# A nanobody against a 2Fe-2S ferredoxin

The surface that this nanobody covers on a 2Fe-2S ferredoxin from Myxococcota consists of an acidic helix and the loops on either side, one of which presents a valine and a histidine. The binder meets it with CDR2 and CDR3. All structures and binding outcomes here are computed predictions, and none comes from an experiment.

Target: MAIVRFKGYGETEVPVGSSILQAAQKIDAPEGYACGGVCACSTCHVYVTKGAELLRGQEEDEEDILDKAFDVRHNSRLGCQSTIEKDGEIEVEITRESLEAFENEHPEHRGKYTKRPVPNAESR

Starting nanobody: EVQLVESGGGVVQPGGSLRLSCAASGFTLSKKTMYWYRQAAGIERELIASILRTGVPWYVDSVKGRFTISRDNSENTMYLQMNSLRAEDTGLYYCAKLVSKRYYFPPPKGTEFYWGQGTLVTVSS

This is the structural model for those sequences.
């Protein structure tokens, strides 16, 4: 089991073999998935802020999609391709691109998540 | 075959500047994340800078603001501009490319790279 924490949206425990996108869906965190999680779009784009070593490494098809994503960083991942391979704690930040895609896909949830959106970064 | 050749090292006084080059062959440099490492005598190689294939740079805190990674895609060459050099910057500088097709960041210990021969930077008065 791995713990996946979505900054500002909560956390859940999922078995090894789960994706970050599947963890988001388990707790209704607003990670987009316009292509249905098949590595054809960047709407599941997240930043992995902790536990990147617990995830499957990026394959070239994921890298190709991320080249087209908004505000790519060294820790950018597609949540649908980020399969958990080891137990531990993983922390992710849902990108603005992903949140906006989620809200466009789920207009009944519009406003539920945008009142306090990412990047409500660690303010400690 | 993948080859990396570093150049541009030398002896410089503290506060000086050097520009390192990494000429690549056997692959298209701009299609891969690339890395600069350095190694001081008696210690392990340290990752100091990286550039994504999109051109986004990353730097370790100890060089941030002093070093600039860049590339010239038409020359298949990566650069490291090193300014405000300090004695602590003395070491052998390597460019690196992952052997694996899978990308990880930061690269875990034991990650396999193709390396160049290194270029020596000596900062002394």
């Amino acid at each position: 089991m791995a713990i996946v924490r979505f900054k500002g949206y909560g956390e859940t425990e999922v078995p090894v073999g789960s994706s970050i996108l599947q963890a988001a869906q388990k707790i209704d965190a607003p990670e987009g998935y316009a292509c249905g999680g098949v590595c054809a779009c960047s709407t599941c784009h997240v930043y992995v802020t902790k536990g990147a070593e617990l995830l499957r490494g990026q394959e070239e098809d994921e890298e190709d999609i991320l080249d087209k994503a908004f505000d790519v960083r060294h820790n950018s991942r597609l949540g649908c391709q980020s399969t958990i391979e080891k137990d531990g704690e993983i922390e992710v930040e849902i990108t603005r691109e992903s949140l906006e895609a989620f809200e466009n896909e789920h207009p009944e949830h519009r406003g539920k998540y945008t009142k306090r959106p990412v990047p409500n970064a660690e303010s400690r | 075959e993948v080859q990396l050749v570093e150049s541009g090292g030398g002896v410089v006084q503290p506060g000086g500047s050097l520009r390192l080059s990494c000429a690549a062959s056997g692959f298209t440099l701009s299609k891969k994340t690339m890395y600069w490492y350095r190694q001081a005598a008696g210690i392990e190689r340290e990752l100091i800078a990286s550039i994504l294939r999109t051109g986004v740079p990353w730097y370790v805190d100890s060089v941030k603001g002093r070093f600039t990674i860049s590339r010239d895609n038409s020359e298949n060459t990566m650069y490291l501009q090193m300014n405000s050099l300090r004695a602590e910057d003395t070491g052998l500088y390597y460019c690196a490319k992952l052997v694996s097709k899978r990308y990880y960041f930061p690269p875990p210990k034991g990650t396999e790279f193709y390396w160049g021969q290194g270029t020596l930077v000596t900062v002394s008065s």

Residues are numbered sequentially along each chain, not by an antibody scheme. Each design is compared with its parent, the best design so far.

Design 1. R53G removes a CDR2 side chain that forms salt bridges with target Asp64 and Asp67, while lying against Glu63 and hydrogen bonding to its backbone. With R53G, predicted binding comes out weaker than for the parent. Gly53 makes no lasting contact, and the likely cost is the lost charge pairing with the acidic helix. Arg53 stays.

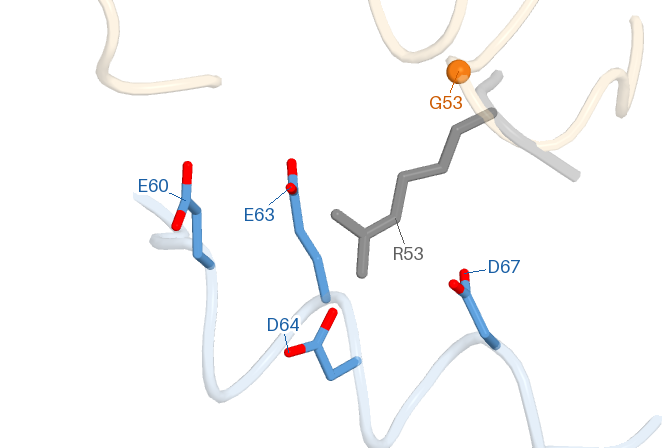
R53G beside target Glu60, Glu63, Asp64 and Asp67, with the old side chain gray, the new one orange and target residues blue. The close-ups each come from a single predicted structure, whose polar contacts are dashed; the text goes by what most predictions agree on, which may be fewer bonds.

Design 2. F105H replaces a CDR3 phenyl ring that rests on target His74. Engineered into the parent, the mutation is predicted to loosen binding greatly. The variant cannot be placed reliably on the target, so its contacts are unknown, though a more polar ring may suit this spot poorly. Phe105 is retained.

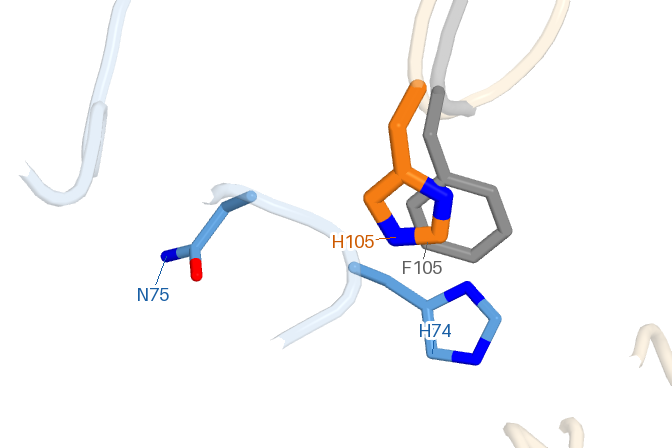
F105H with target His74 and Asn75.

Design 3. V56S alters a CDR2 residue that only grazes target Val72 and His74. The variant's computed affinity is maintained. Ser56 is just as peripheral, which probably explains the tolerance. Elsewhere, binder Ser50 settles against His74, and binder Arg53 loses its hydrogen bond to the Glu63 backbone. The mutation is not carried forward.

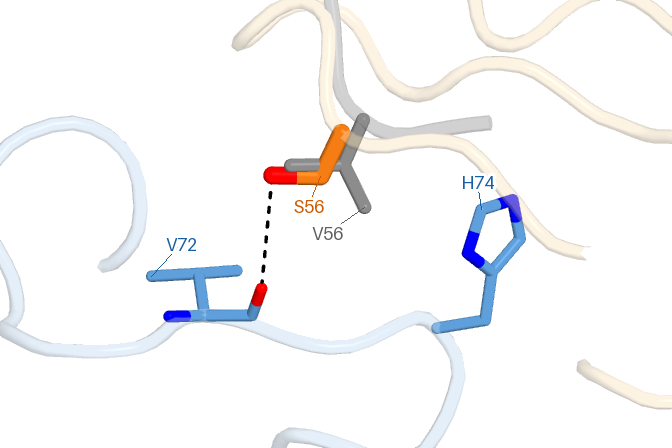
V56S with target Val72 and His74.

Design 4. T54I changes a CDR2 threonine that lies against target Asp67. With T54I, modelled binding comes out stronger than for the parent. Ile54 keeps that contact and also reaches target Val72, while binder Ser50 gains packing against His74. A more hydrophobic side chain plausibly fits better between helix and loop. This design becomes the parent.

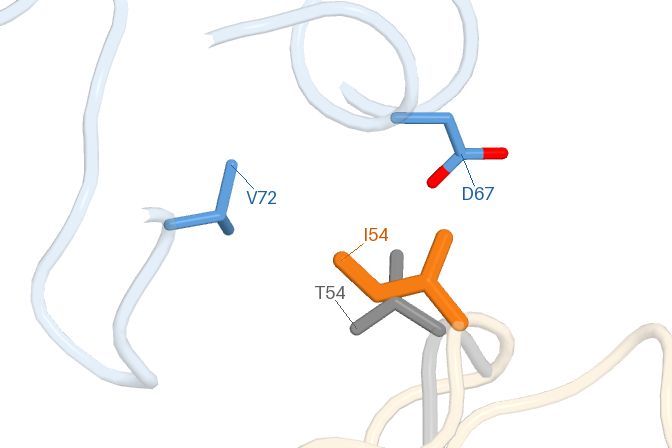
T54I with target Asp67 and Val72.

Design 5. Y104I exchanges a CDR3 tyrosine that sits on target Gly57. Introduced into the parent, the mutation is predicted to tighten binding. Ile104 touches target Ala52 as well as Gly57, suggesting that a compact, branched group fits these small residues better than a flat ring. Y104I joins T54I in the parent.

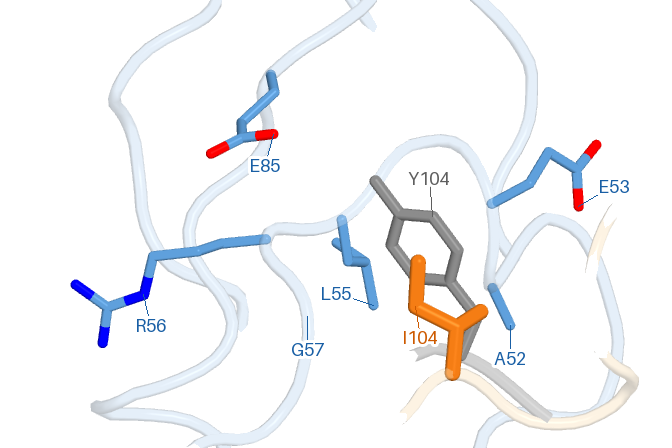
Y104I with target Ala52, Glu53, Leu55, Arg56, Gly57 and Glu85.

Design 6. K101H replaces a CDR3 lysine in marginal contact with target Gln58 and Glu59. The variant's expected affinity is essentially unchanged. His101 merely brushes Gln58, and the lysine's charge apparently adds little despite the acidic neighborhood. The parent stands.

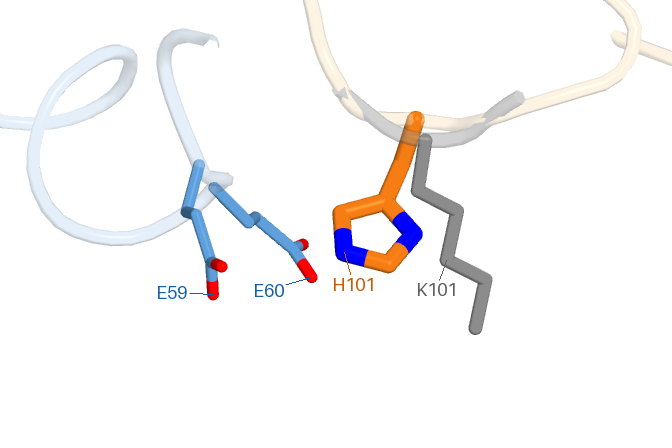
K101H with target Glu59 and Glu60.

Design 7. S50T adds a methyl group to a CDR2 serine that hydrogen bonds to target His74 and sits snugly against it. With S50T, computed binding is weaker than for the parent. Thr50 holds no steady contact, and binder Arg102 loses its packing against target Glu59. The extra bulk may keep the hydroxyl from lining up with the histidine. Ser50 stays.

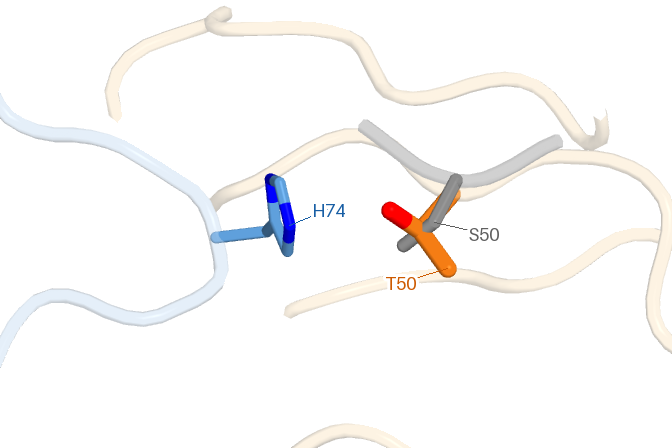
S50T with target His74.

Design 8. S50K puts a long, charged side chain in place of the same serine beside target His74. Built into the parent, the mutation sharply loosens predicted binding. No dependable bound arrangement emerges, so contacts cannot explain the result. Together with S50T, it suggests a site with room only for a small residue. The mutation is dropped.

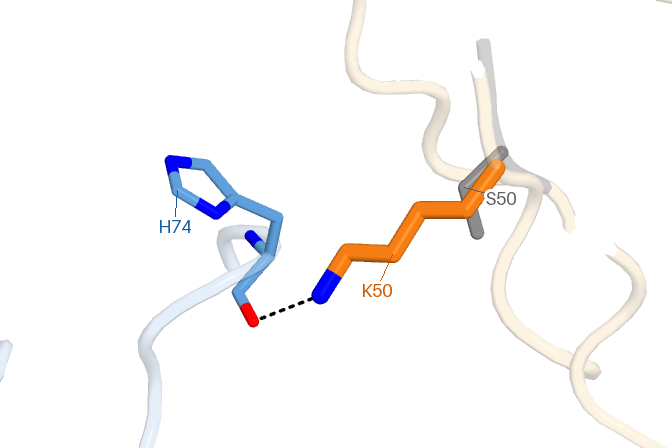
S50K with target His74.

Design 9. Y103R changes a CDR3 tyrosine that leans on target Gln58, pairs with it backbone to backbone, and hydrogen bonds to the backbone of His74. The variant's predicted affinity increases. Arg103 keeps both hydrogen bonds, trades the packing for another hydrogen bond to Gln58, and forms a salt bridge with target Glu63. A cationic hydrogen bond donor probably suits this polar, acidic patch, though no single contact can be credited. The parent now carries T54I/Y103R/Y104I.

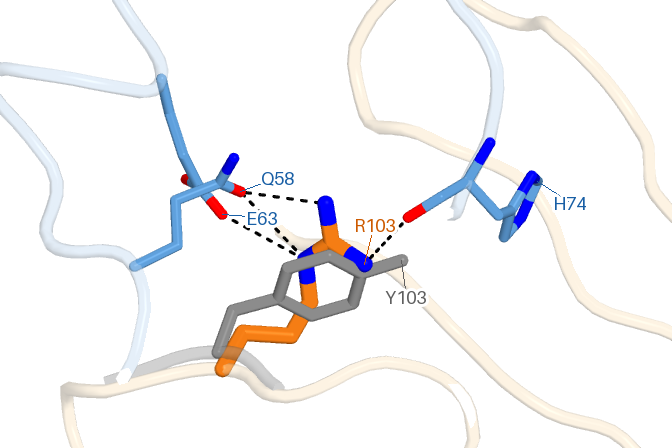
Y103R with target Gln58, Glu63 and His74.

Design 10. K101Q neutralizes the binder lysine at the fringe of target Gln58 and Glu59. With K101Q, modelled binding comes out about equal to the parent's. Gln101 skims the same two residues, consistent with a position too loosely engaged for charge to matter. Lys101 remains.

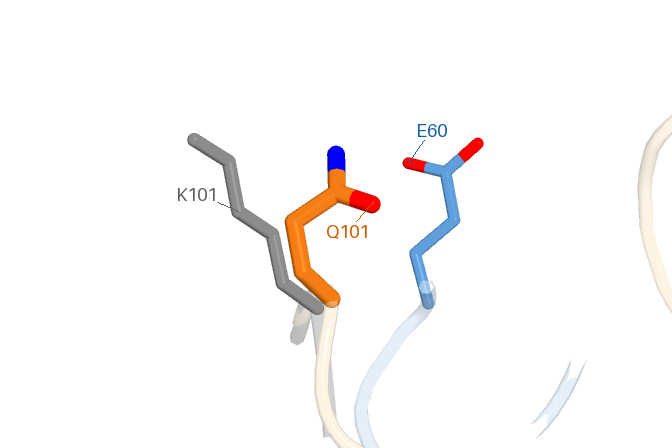
K101Q with target Glu60.

Design 11. V56I enlarges the binder valine that lightly touches target Val72 and His74. Placed in the parent, the mutation is expected to preserve binding. Ile56 still hardly reaches either residue, so the added carbon seems to supply no useful packing. Val56 is kept.

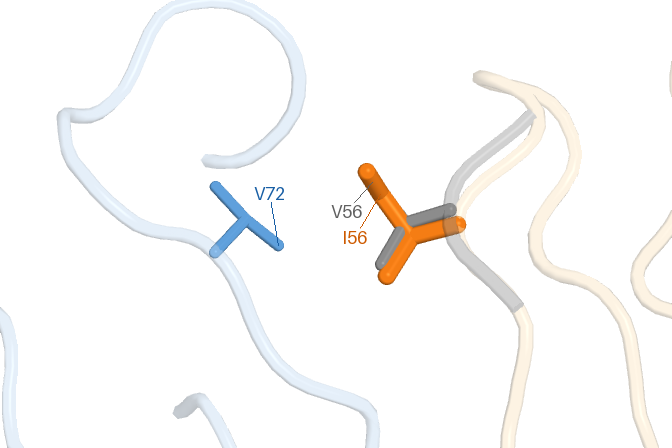
V56I with target Val72.

Design 12. R53E reverses the charge of an arginine that, in the current parent, forms salt bridges with target Glu60, Glu63, Asp64 and Asp67. The variant's computed affinity decreases. The binder's Glu53 still rests on Asp67 but brings its negative charge close to Glu63, Asp64 and Asp67. Attraction presumably gives way to repulsion, and as with glycine, the salt bridges are gone. Arg53 is retained.

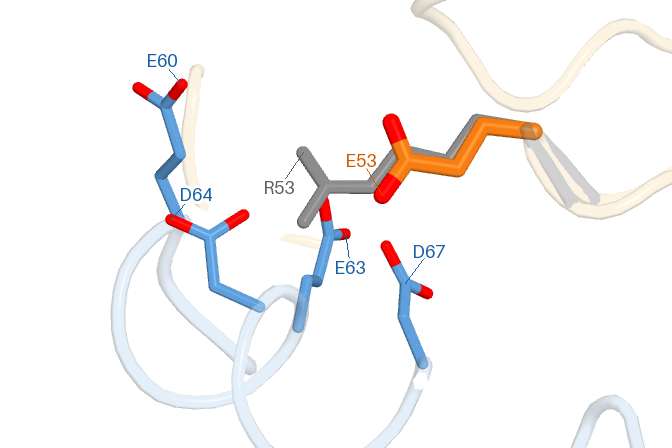
R53E with target Glu60, Glu63, Asp64 and Asp67.

Design 13. I54V shortens the isoleucine that spans target Asp67 and Val72. With I54V, predicted binding is about level with the parent's. Val54 touches only Asp67, while binder Leu52 picks up contacts with target Val72 and Arg73. Leu52 may compensate, or apolar character may matter more than reach, since valine is shaped much like the original threonine. Ile54 stays.

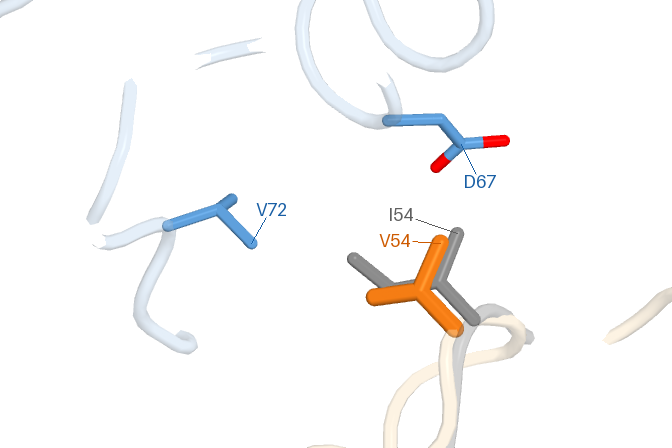
I54V with target Asp67 and Val72.

Design 14. K101S truncates the lysine that grazes target Gln58 and Glu59. Engineered into the parent, the mutation preserves modelled binding. Ser101 remains at the edge of both residues. Binder Arg103 loses its salt bridge with target Glu63, which suggests that its advantage does not rest on that pairing alone. The parent is unchanged.

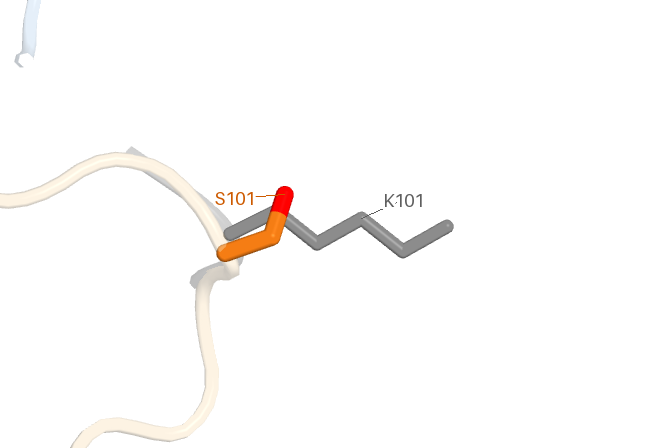
K101S, with no target residue near enough to be drawn.

Design 15. I54H substitutes an imidazole side chain for the aliphatic one lying against target Asp67 and Val72. The variant's predicted affinity decreases. His54 touches Val72 but not Asp67, and binder Arg53 shifts its packing from Asp67 to Asp64. A flat, polar ring probably fills this space less well than isoleucine or valine. The mutation is not adopted.

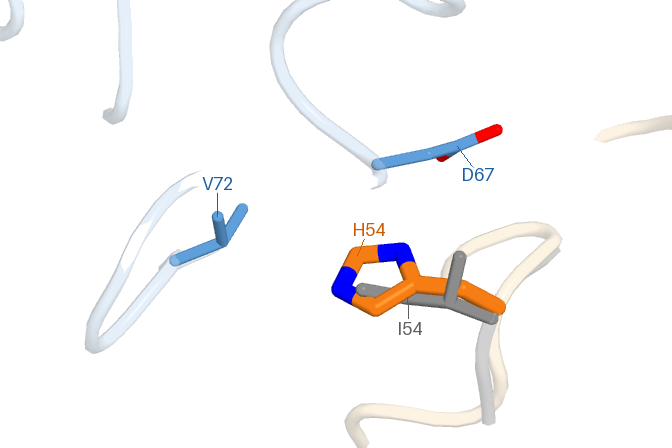
I54H with target Asp67 and Val72.

The best of the series is design 9, T54I/Y103R/Y104I. It is predicted to bind far more strongly than the starting nanobody, and its interface is modelled with confidence.

Final nanobody: EVQLVESGGGVVQPGGSLRLSCAASGFTLSKKTMYWYRQAAGIERELIASILRIGVPWYVDSVKGRFTISRDNSENTMYLQMNSLRAEDTGLYYCAKLVSKRRIFPPPKGTEFYWGQGTLVTVSS

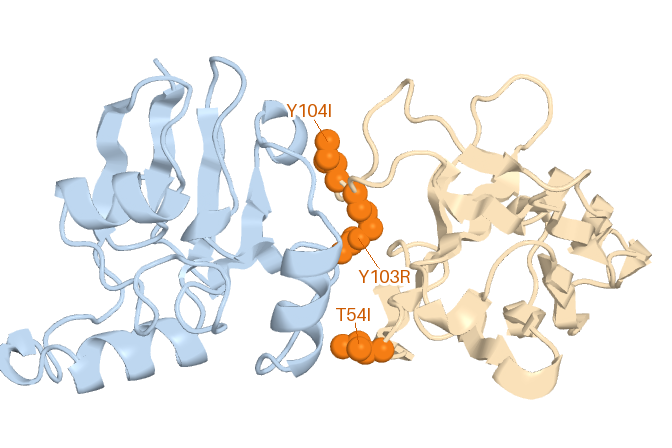
The final complex, with the target pale blue, the binder pale orange and the side chains that differ from the start as orange spheres.

The predictions favor a binder that offers positive charge to the acidic helix and fits closely around target His74. Binder Arg53 faces target Glu60, Glu63, Asp64 and Asp67, while binder Arg103 links Gln58, Glu63 and the His74 backbone. Against His74, the preferred binder residues are a small, hydrogen bonding serine at 50 and phenylalanine at 105. Binder Leu52 and Trp58 also touch that histidine, and binder Arg102 pairs with target Glu59, but these positions are untested.

Branched, apolar side chains are favored at binder position 54, beside target Asp67 and Val72, and at 104, over target Ala52, Glu53 and Gly57. Binder positions 56 and 101 lie at the rim and tolerate every substitution tried. The predictions argue against removing or reversing the charge at 53, enlarging the residue at 50, and placing histidine at 54 or 105.